# Substitutions in an antibody Fv directed at a DUF1330 domain-containing protein

The target was a DUF1330 domain-containing protein, with this sequence: MTAYAIAVLRPTPPVHPDVLEYIERVQGTFEPYGGRFLSHGKPGEWVEGERLGDLVVVGFPDLAHAHDWYASPAYQEILPLRADHIPGELVFLEGVPADYDASRTAAVMRSA

The starting Fv, numbered sequentially along each chain, was: VH: QVQLQESGPGLVKPSQTLSLTCSFSGFSFDESTIRMGWIRQPSGKGLEWLAYIGIQDEINYNPSLKSRLTISKDTSKNQVSLKITSVTAADTAVYFCARVYLRAFEYWGQGTLVTVSS VL: DIQMTQSTSSLSASVGDRVTITCRASQRKARLLAWYQQKPGKAVKLLIYYASNSQSGVPSRFSGSGSGTDYTLTISSLQQEDFATYFCQQGYIWLFTFGQGTKLEIK

The predicted pose of the binder on its target:
């Protein structure tokens, strides 16, 4: 089941040189694990609520590949280049199966 | 049915190299799906992770033992091997191989006892 | 590195009891946490992975919970075959680290 790595990043100008190095290297760390950028910090239209930051979305073949990537020495080596300079959050989300039915989720929630 | 089996020498003399092989069946392995680890347990003691080999030729070792460990794979034979150089009595343990999924050891072999003794 | 501590090395209980075994991580990011059962002469069995997911074939009486630094394995109604040693393990970054183990014995 497809998994998503979603980051909310709040950079402050000017951009630190380490962050530029991270940007140059990060794609090479997740591509071997089947990772692909799905969105990379493009300005979003914040239709409701307050803007939280720049959103980055990377897709993976499954949750195991996402965790293999994050745990890898290749990624861990470059992580401080971003994390030491940019406040933010990173979450891994698992997708849903092709036959997913959101009405069943509502039914389960009602019975809780 | 997933099966893993360790094989090793049983007895090794101090200063020699300990070689272990994990043979597995009941699942397909290739470069994009392999995830295997080695764990040991000295008699009456806890579990100690030794080495990991994952997809994309990722290899990681327990930092306290890294200089003495070598993990390798032969996917055509469905085997993963571990070598430990310069063994001492402290390396006497039961050695397990295991398949890894979501950073957990999903299936374990039965273990093989290795004794380091003169 | 993330250290895993099982503060209780031995625990006595009776068949039918509800048993809770605890594991504490040295850092808040030990979500890739697993629980194992070990019996003498038997293969080690994975019970719980990803903190709360049950491995295939594990009886429903076993459950895992927790977040941050504190994790628990619960056996809702202890059976004769559940007397064993239980280990927690984390795999958050490239390291894998085990707790010291908790031996569950018959009272």
């Amino acid at each position: 089941m497809t998994a998503y790595a979603i980051a909310v990043l709040r950079p402050t100008p000017p951009v630190h040189p380490d962050v530029l190095e991270y940007i140059e290297r990060v794609q090479g760390t997740f591509e071997p694990y089947g990772g692909r950028f799905l969105s990379h910090g493009k300005p979003g239209e914040w239709v409701e609520g307050e803007r939280l930051g720049d959103l980055v979305v990377v897709g993976f073949p499954d949750l195991a590949h996402a965790h293999d990537w994050y745990a890898s020495p290749a990624y861990q080596e470059i992580l401080p280049l971003r994390a030491d300079h940019i406040p933010g959050e990173l979450v891994f989300l698992e997708g849903v199966p092709a036959d997913y039915d959101a009405s069943r989720t509502a039914a389960v929630m009602r019975s809780a | 049915q997933v099966q893993l089996q360790e094989s090793g020498p049983g007895l090794v003399k101090p200063s020699q190299t300990l070689s272990l092989t994990c043979s597995f069946s009941g699942f397909s392995f290739d470069e994009s799906t392999i995830r295997m680890g080695w764990i040991r347990q000295p008699s009456g003691k806890g579990l100690e992770w030794l080495a990991y080999i994952g997809i994309q030729d990722e290899i990681n070792y327990n930092p306290s033992l890294k200089s003495r460990l070598t993990i390798s794979k032969d996917t055509s034979k469905n085997q993963v091997s571990l070598k430990i150089t310069s063994v001492t009595a402290a390396d006497t343990a039961v050695y397990f191989c295991a398949r890894v999924y979501l950073r957990a050891f999903e299936y374990w072999g039965q273990g093989t006892l290795v004794t380091v003794s003169s | 590195d993330i250290q895993m501590t099982q503060s209780t090395s031995s625990l006595s209980a009776s068949v039918g009891d509800r048993v809770t075994i605890t594991c504490r991580a040295s850092q808040r990011k030990a979500r890739l946490l697993a629980w194992y059962q070990q019996k003498p002469g038997k293969a080690v069995k994975l019970l719980i992975y990803y903190a709360s997911n049950s491995q295939s074939g594990v009886p429903s009486r076993f459950s895992g919970s927790g977040s941050g630094t504190d994790y628990t394995l619960t056996i809702s109604s202890l059976q004769q075959e559940d007397f064993a040693t239980y280990f927690c393990q984390q795999g958050y970054i490239w390291l894998f680290t085990f707790g010291q183990g908790t031996k569950l014995e018959i009272k």

All structures and binding outcomes described here were estimated by computation, and none was measured.

1. The variant H:I55V/H:R103L was predicted to bind far more weakly than the starting design, which remained the incumbent. (H: and L: mark the antibody's heavy and light chains; target residues carry no prefix.) H:I55, in CDR-H2, had rested against target Y33 and H65, while H:R103, in CDR-H3, had lain against target A71. The variant could not be placed reliably on the target, so its own contacts were unknown. Valine is one carbon smaller than isoleucine, and leucine lacks the reach and charge of arginine. Either change could have loosened the fit, and their effects could not be separated.

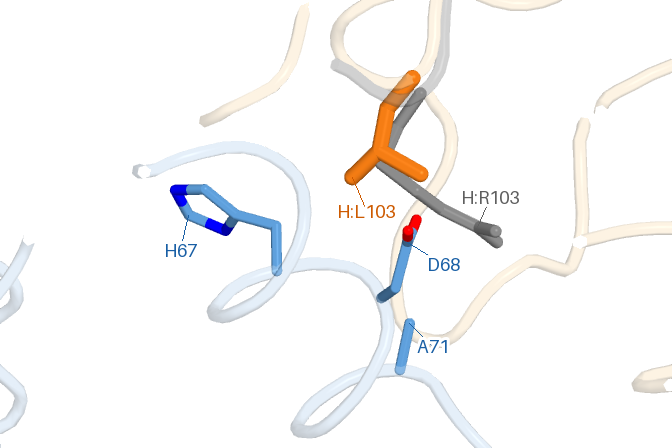
H:R103L beside target H67, D68 and A71, with the old side chain in gray, the new one in orange and the target's residues in blue. These views use one predicted model apiece and draw its polar contacts as dashes; a bond that most other predictions lack is treated as absent in the text.

2. H:R35F, in CDR-H1, was predicted to impair binding severely and was not kept. In the incumbent, the arginine lay against target D68 and formed a salt bridge with it. No dependable bound arrangement emerged with phenylalanine. An aromatic ring supplies bulk, but it has neither the positive charge nor the hydrogen-bond donors that a carboxylate favors. The likely cost was the loss of the ion pair, perhaps compounded by shielding the aspartate from water without giving it a polar partner.

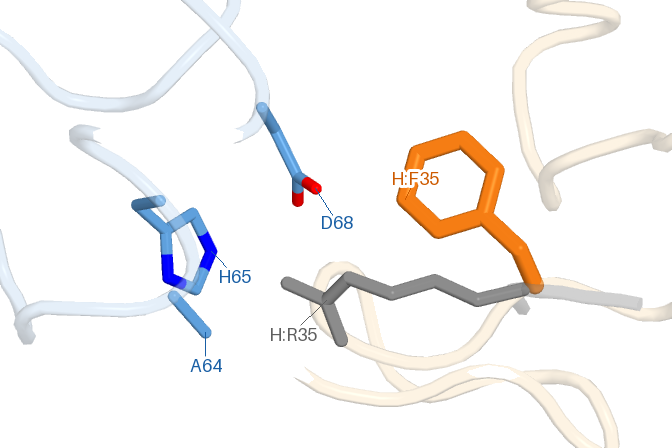
H:R35F with target A64, H65 and D68.

3. With L:L32F, in CDR-L1, predicted binding was weaker, and the incumbent stood. The leucine had made nonpolar contact with target H67, on a helix. Phenylalanine can pair well with histidine, but it is larger and flatter than leucine and needs room to present its ring. A mismatch of shape was therefore plausible, although the modelled complex was too uncertain to show where the ring went.

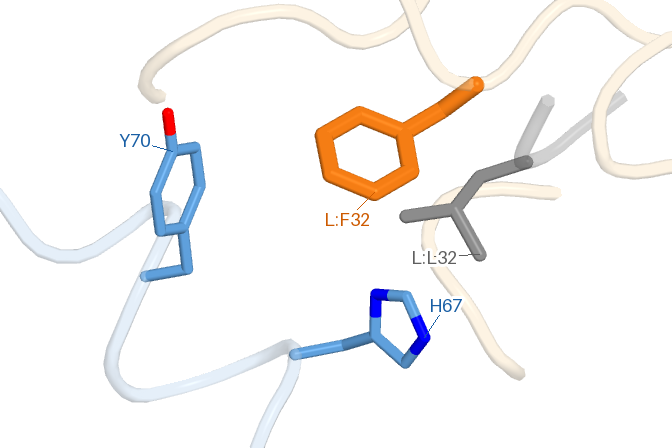
L:L32F next to target H67 and Y70.

4. The pair H:L102I/L:L32K was expected to hurt binding greatly and was set aside. H:L102, in CDR-H3, had covered target L63 and A64, a hydrophobic patch on the helix that also presented H67 to L:L32. Isoleucine keeps leucine's size but moves the branch next to the backbone, whereas lysine brings a charge to a previously nonpolar side-chain position. Altered shape or the cost of partly burying that charge might have been responsible. The variant had no trustworthy placement from which to judge between them.

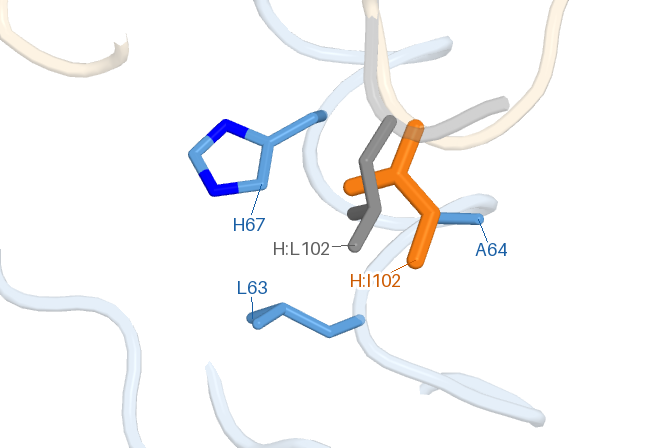
H:L102I with target L63, A64 and H67.

5. Predicted binding was much weaker for L:Y92D/L:I93K, which changed adjacent residues of CDR-L3, and the starting design was again retained. L:Y92 had leaned on target Y70 and hydrogen-bonded to it, and L:I93 had touched target Q76. The substitutions replaced an aromatic ring and a branched hydrocarbon with charged groups, which are costly to remove from water. The loop probably lost useful contact surface, but the new interface could not be resolved, and neither substitution could be blamed individually.

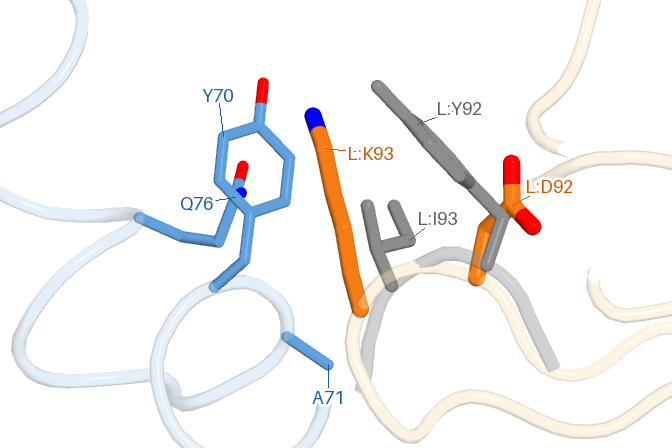
L:Y92D/L:I93K alongside target Y70, A71 and Q76.

6. L:W94Y, also in CDR-L3, was predicted to improve binding, and this variant became the incumbent. The tryptophan had sat against target P73, with a hydrogen bond joining its backbone to that of target A71. The tyrosine instead contacted target D68 and A71 and formed a hydrogen bond to D68. Its smaller ring, tipped with a hydroxyl, may have suited a surface that mixes small nonpolar groups with a carboxylate. The rest of the interface shifted too. H:I55 gained contact with target D68, H:Q56 with Y33 and L:I93 with A71. Meanwhile H:R103 left target A71, L:L32 left H67, and L:Y92 lost its hydrogen bond to Y70. The benefit may thus have reflected a general resettling as much as any particular bond.

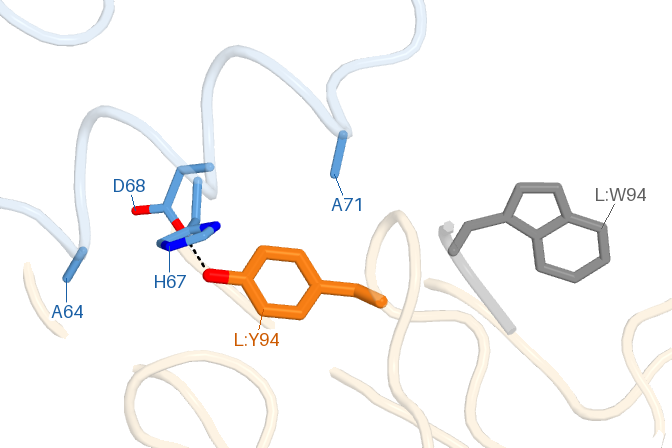
L:W94Y among target A64, H67, D68 and A71.

7. Added to the new incumbent, H:R35G/L:I93D was predicted to be very harmful and was not carried forward. H:R35 had still held its salt bridge to target D68, and L:I93 had been nestled among target Y70, A71 and Q76. Glycine removed the bridging side chain altogether, while aspartate put a negative charge where a hydrocarbon had fitted. Both were credible causes of the decline, and the prediction offered no reliable complex in which to examine them.

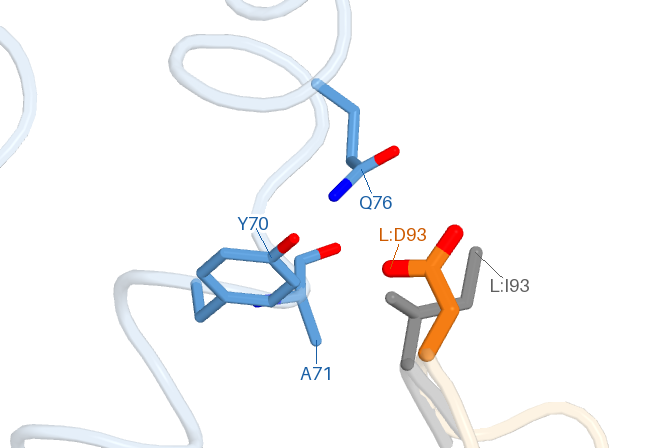
L:I93D with target Y70, A71 and Q76.

8. H:R35Y gave far weaker predicted binding, leaving the incumbent unchanged. Unlike phenylalanine, tyrosine could in principle donate a hydrogen bond to target D68, yet it too yielded no well-defined binding mode. That both aromatic residues fared so poorly suggested that the position depended on arginine's charge, its flexible reach, or both, and that a neutral hydroxyl on a rigid ring was an inadequate replacement.

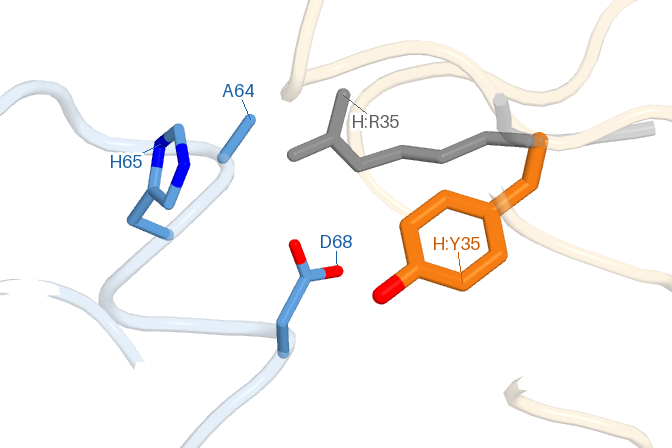
H:R35Y beside target A64, H65 and D68.

9. On its own, L:I93D was expected to hurt binding badly, and it was rejected. The isoleucine's contacts with target Y70, A71 and Q76 gave way to an arrangement too uncertain to interpret. A short, strongly hydrated carboxylate is presumably a poor partner for the ring of Y70 and the methyl group of A71. This substitution was sufficient for a large predicted loss, so variant 7 could not be taken as independent evidence against glycine at H:35.

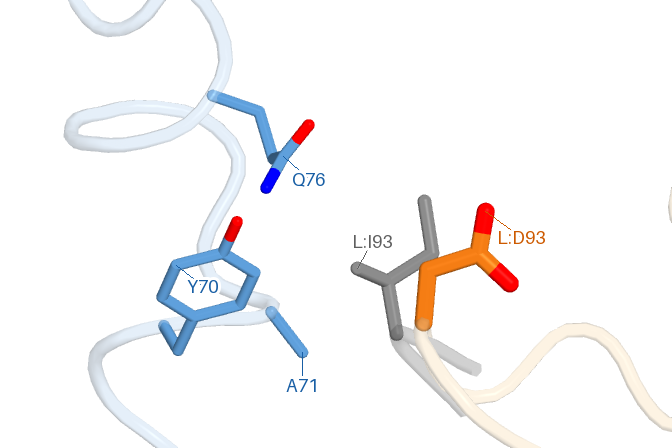
Target Y70, A71 and Q76 around the substitution L:I93D.

10. Predicted binding was stronger with H:Q56A, in CDR-H2, which joined L:W94Y in the incumbent. The glutamine had touched target P32 and Y33, in a loop, and hydrogen-bonded to the backbone of P32. Alanine gave up that bond but stayed in contact with both residues. A hydrogen bond from a flexible side chain may barely repay the cost of ordering and desolvating it, so a methyl group may have met these rings more economically. Elsewhere, H:I55 gained contact with target H65, H:Y101 with A64 and H:R103 with A71. L:I93 moved off target A71, and L:Y94 lost its contact and hydrogen bond with D68, which implied that the bond seen in variant 6 was dispensable.

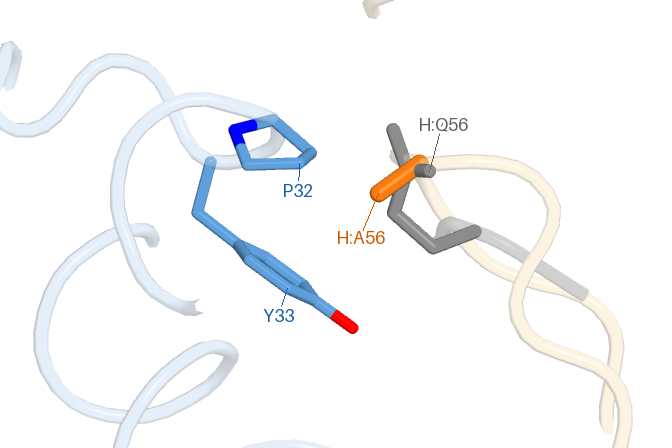
H:Q56A with target P32 and Y33.

11. L:K29I/L:S54L was expected to help binding, and both substitutions passed into the incumbent. Neither L:29, in CDR-L1, nor L:54, in CDR-L2, made persistent contact with the target before or after the change. At the interface, H:I55 merely lost its contact with target D68, so the contacts did not explain the gain. The more hydrophobic residues might have influenced the conformation of the light-chain loops, but this was conjecture, and neither could be credited alone.

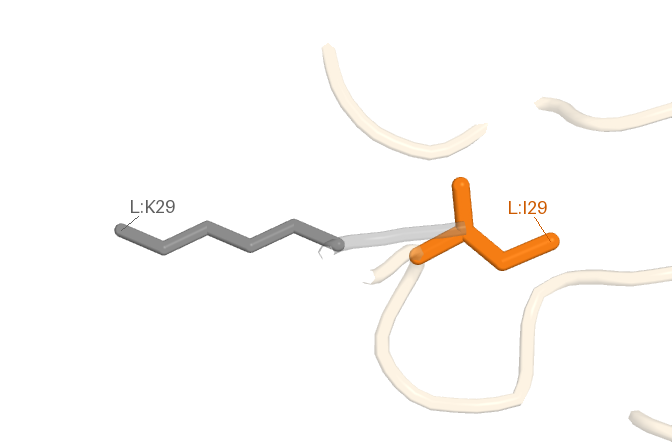
L:K29I, with no target residue near enough to be drawn.

12. H:S32T/H:E58H was predicted to impair binding and did not displace the incumbent. H:S32, in CDR-H1, had only grazed target H65, and threonine made no lasting contact. H:E58, in CDR-H2, had hydrogen-bonded to target Y33 while lying along S72 and P73. Histidine kept the contact with S72 and P73 but lost the hydrogen bond, and nearby H:N60 parted from target P73. A carboxylate is a good acceptor for a tyrosine hydroxyl, which made the missing bond a reasonable explanation, although a contribution from the threonine could not be excluded.

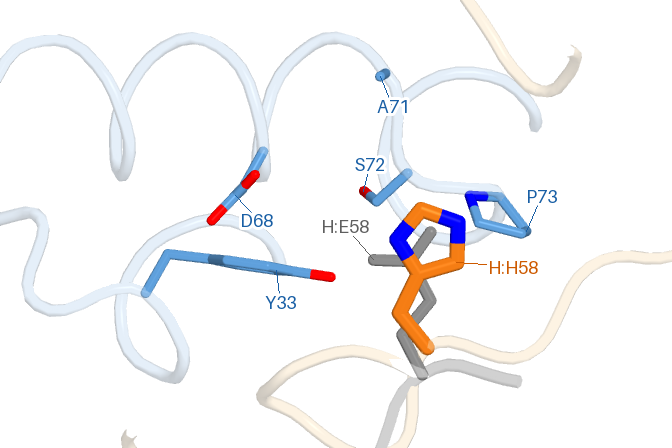
H:E58H with target Y33, D68, A71, S72 and P73.

13. For H:I55V/L:L32T, predicted binding was far weaker, and neither substitution was retained. In the incumbent, H:I55 fitted against target Y33 and H65, and L:L32 was once more in contact with target H67. Both replacements were smaller, and threonine was also more polar, so they may have left gaps beside the target's rings. The model was too unsettled to confirm this. Valine at H:55 had also appeared in variant 1, but on both occasions it had a companion that could have caused the loss.

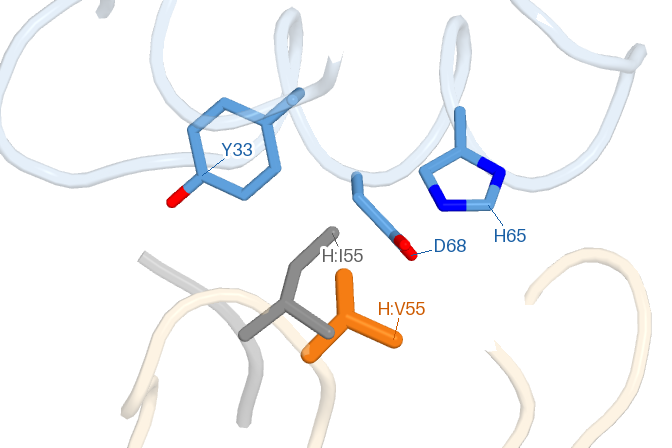
H:I55V near target Y33, H65 and D68.

14. The single substitution H:R103T was predicted to be highly harmful, and the incumbent was kept. The arginine had rested on target A71 without forming a salt bridge, and with threonine no convincing complex was obtained. Arginine's long side chain can serve as a packing surface, and a short, branched residue probably could not span the same distance. Its charge might also have mattered in the neighborhood of target D68, as might its effect on the shape of CDR-H3. The result was consistent with variant 1, which had also removed this arginine.

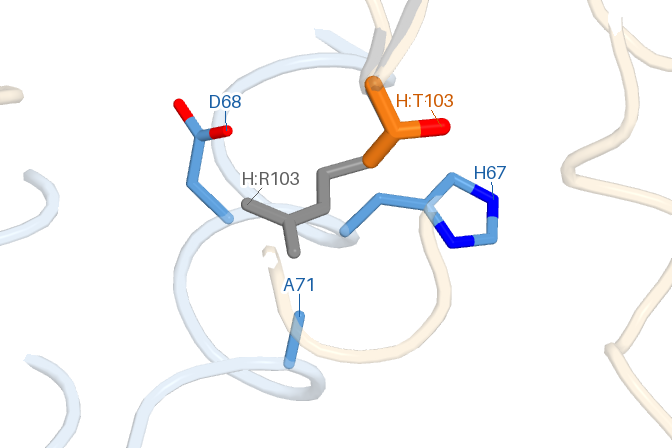
H:R103T beside target H67, D68 and A71.

15. H:E58Q/L:I93D was predicted to impair binding sharply and was discarded. H:E58 had hydrogen-bonded to target Y33 and contacted S72 and P73, while L:I93 had lain against target Q76. Where the replacements sat could not be established. Glutamine preserves glutamate's size and can still form hydrogen bonds, though without the charge. Since L:I93D alone had been very damaging in variant 9, it could have accounted for this outcome, leaving the tolerance for glutamine unknown.

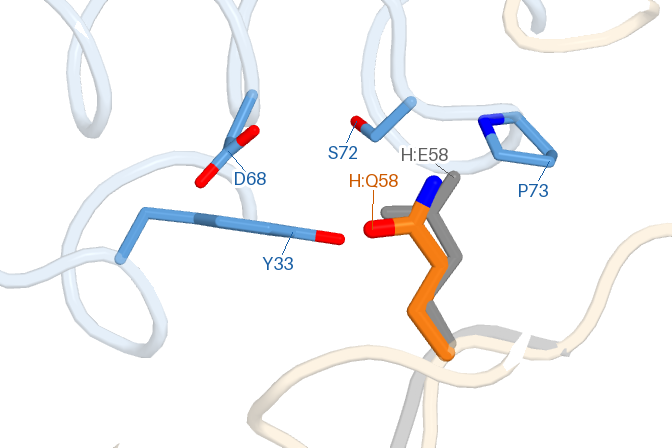
H:E58Q with target Y33, D68, S72 and P73.

The best design overall was variant 11, which carried H:Q56A/L:K29I/L:S54L/L:W94Y. Its predicted binding was far stronger than that of the starting Fv, and its interface was modelled with confidence.

Its sequence was: VH: QVQLQESGPGLVKPSQTLSLTCSFSGFSFDESTIRMGWIRQPSGKGLEWLAYIGIADEINYNPSLKSRLTISKDTSKNQVSLKITSVTAADTAVYFCARVYLRAFEYWGQGTLVTVSS VL: DIQMTQSTSSLSASVGDRVTITCRASQRIARLLAWYQQKPGKAVKLLIYYASNLQSGVPSRFSGSGSGTDYTLTISSLQQEDFATYFCQQGYIYLFTFGQGTKLEIK

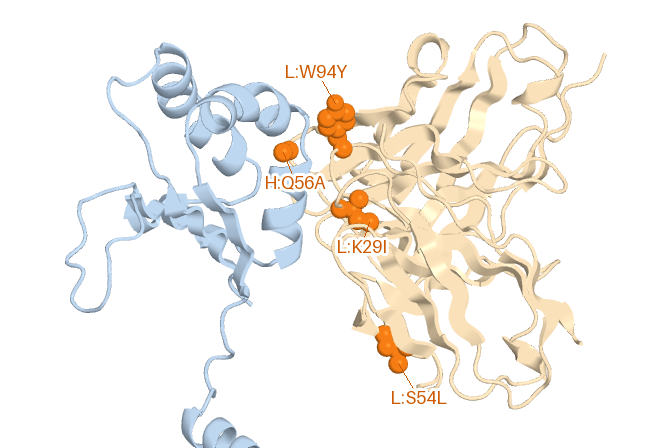
The whole final complex, with the target in pale blue, the binder in pale orange and the side chains that differ from the start as orange spheres.

Against this target, the predictions favored charged partners for selected polar groups, surrounded by closely fitted nonpolar contacts. The clearest preferences, each supported by single substitutions, were for arginine at H:35 to pair with target D68, the long arginine at H:103 over A71, isoleucine rather than an acid at L:93 beside Q76, and leucine rather than phenylalanine at L:32 beside H67. Evidence from paired substitutions was less decisive, but was consistent with keeping H:I55 against target Y33 and H65, H:E58 as a hydrogen-bond partner for Y33, H:L102 over L63 and A64, and the aromatic L:Y92 against Y70. Other contacts went untested: L:Y50 lay against target L63 and H67 and hydrogen-bonded to the latter, H:Y101 met A64, and H:N60 met P73.

Smaller side chains were favored at H:56, where alanine sufficed against target P32 and Y33, and at L:94, where tyrosine finally lay along target S72, P73 and Q76 with a backbone hydrogen bond to A71. The hydrophobic pair L:I29 and L:L54 was favored without steady contact with the target. The changes to avoid, on these predictions, were aromatic replacement of H:R35, shortening of H:R103, a negative charge at L:93 and a bulky ring at L:32.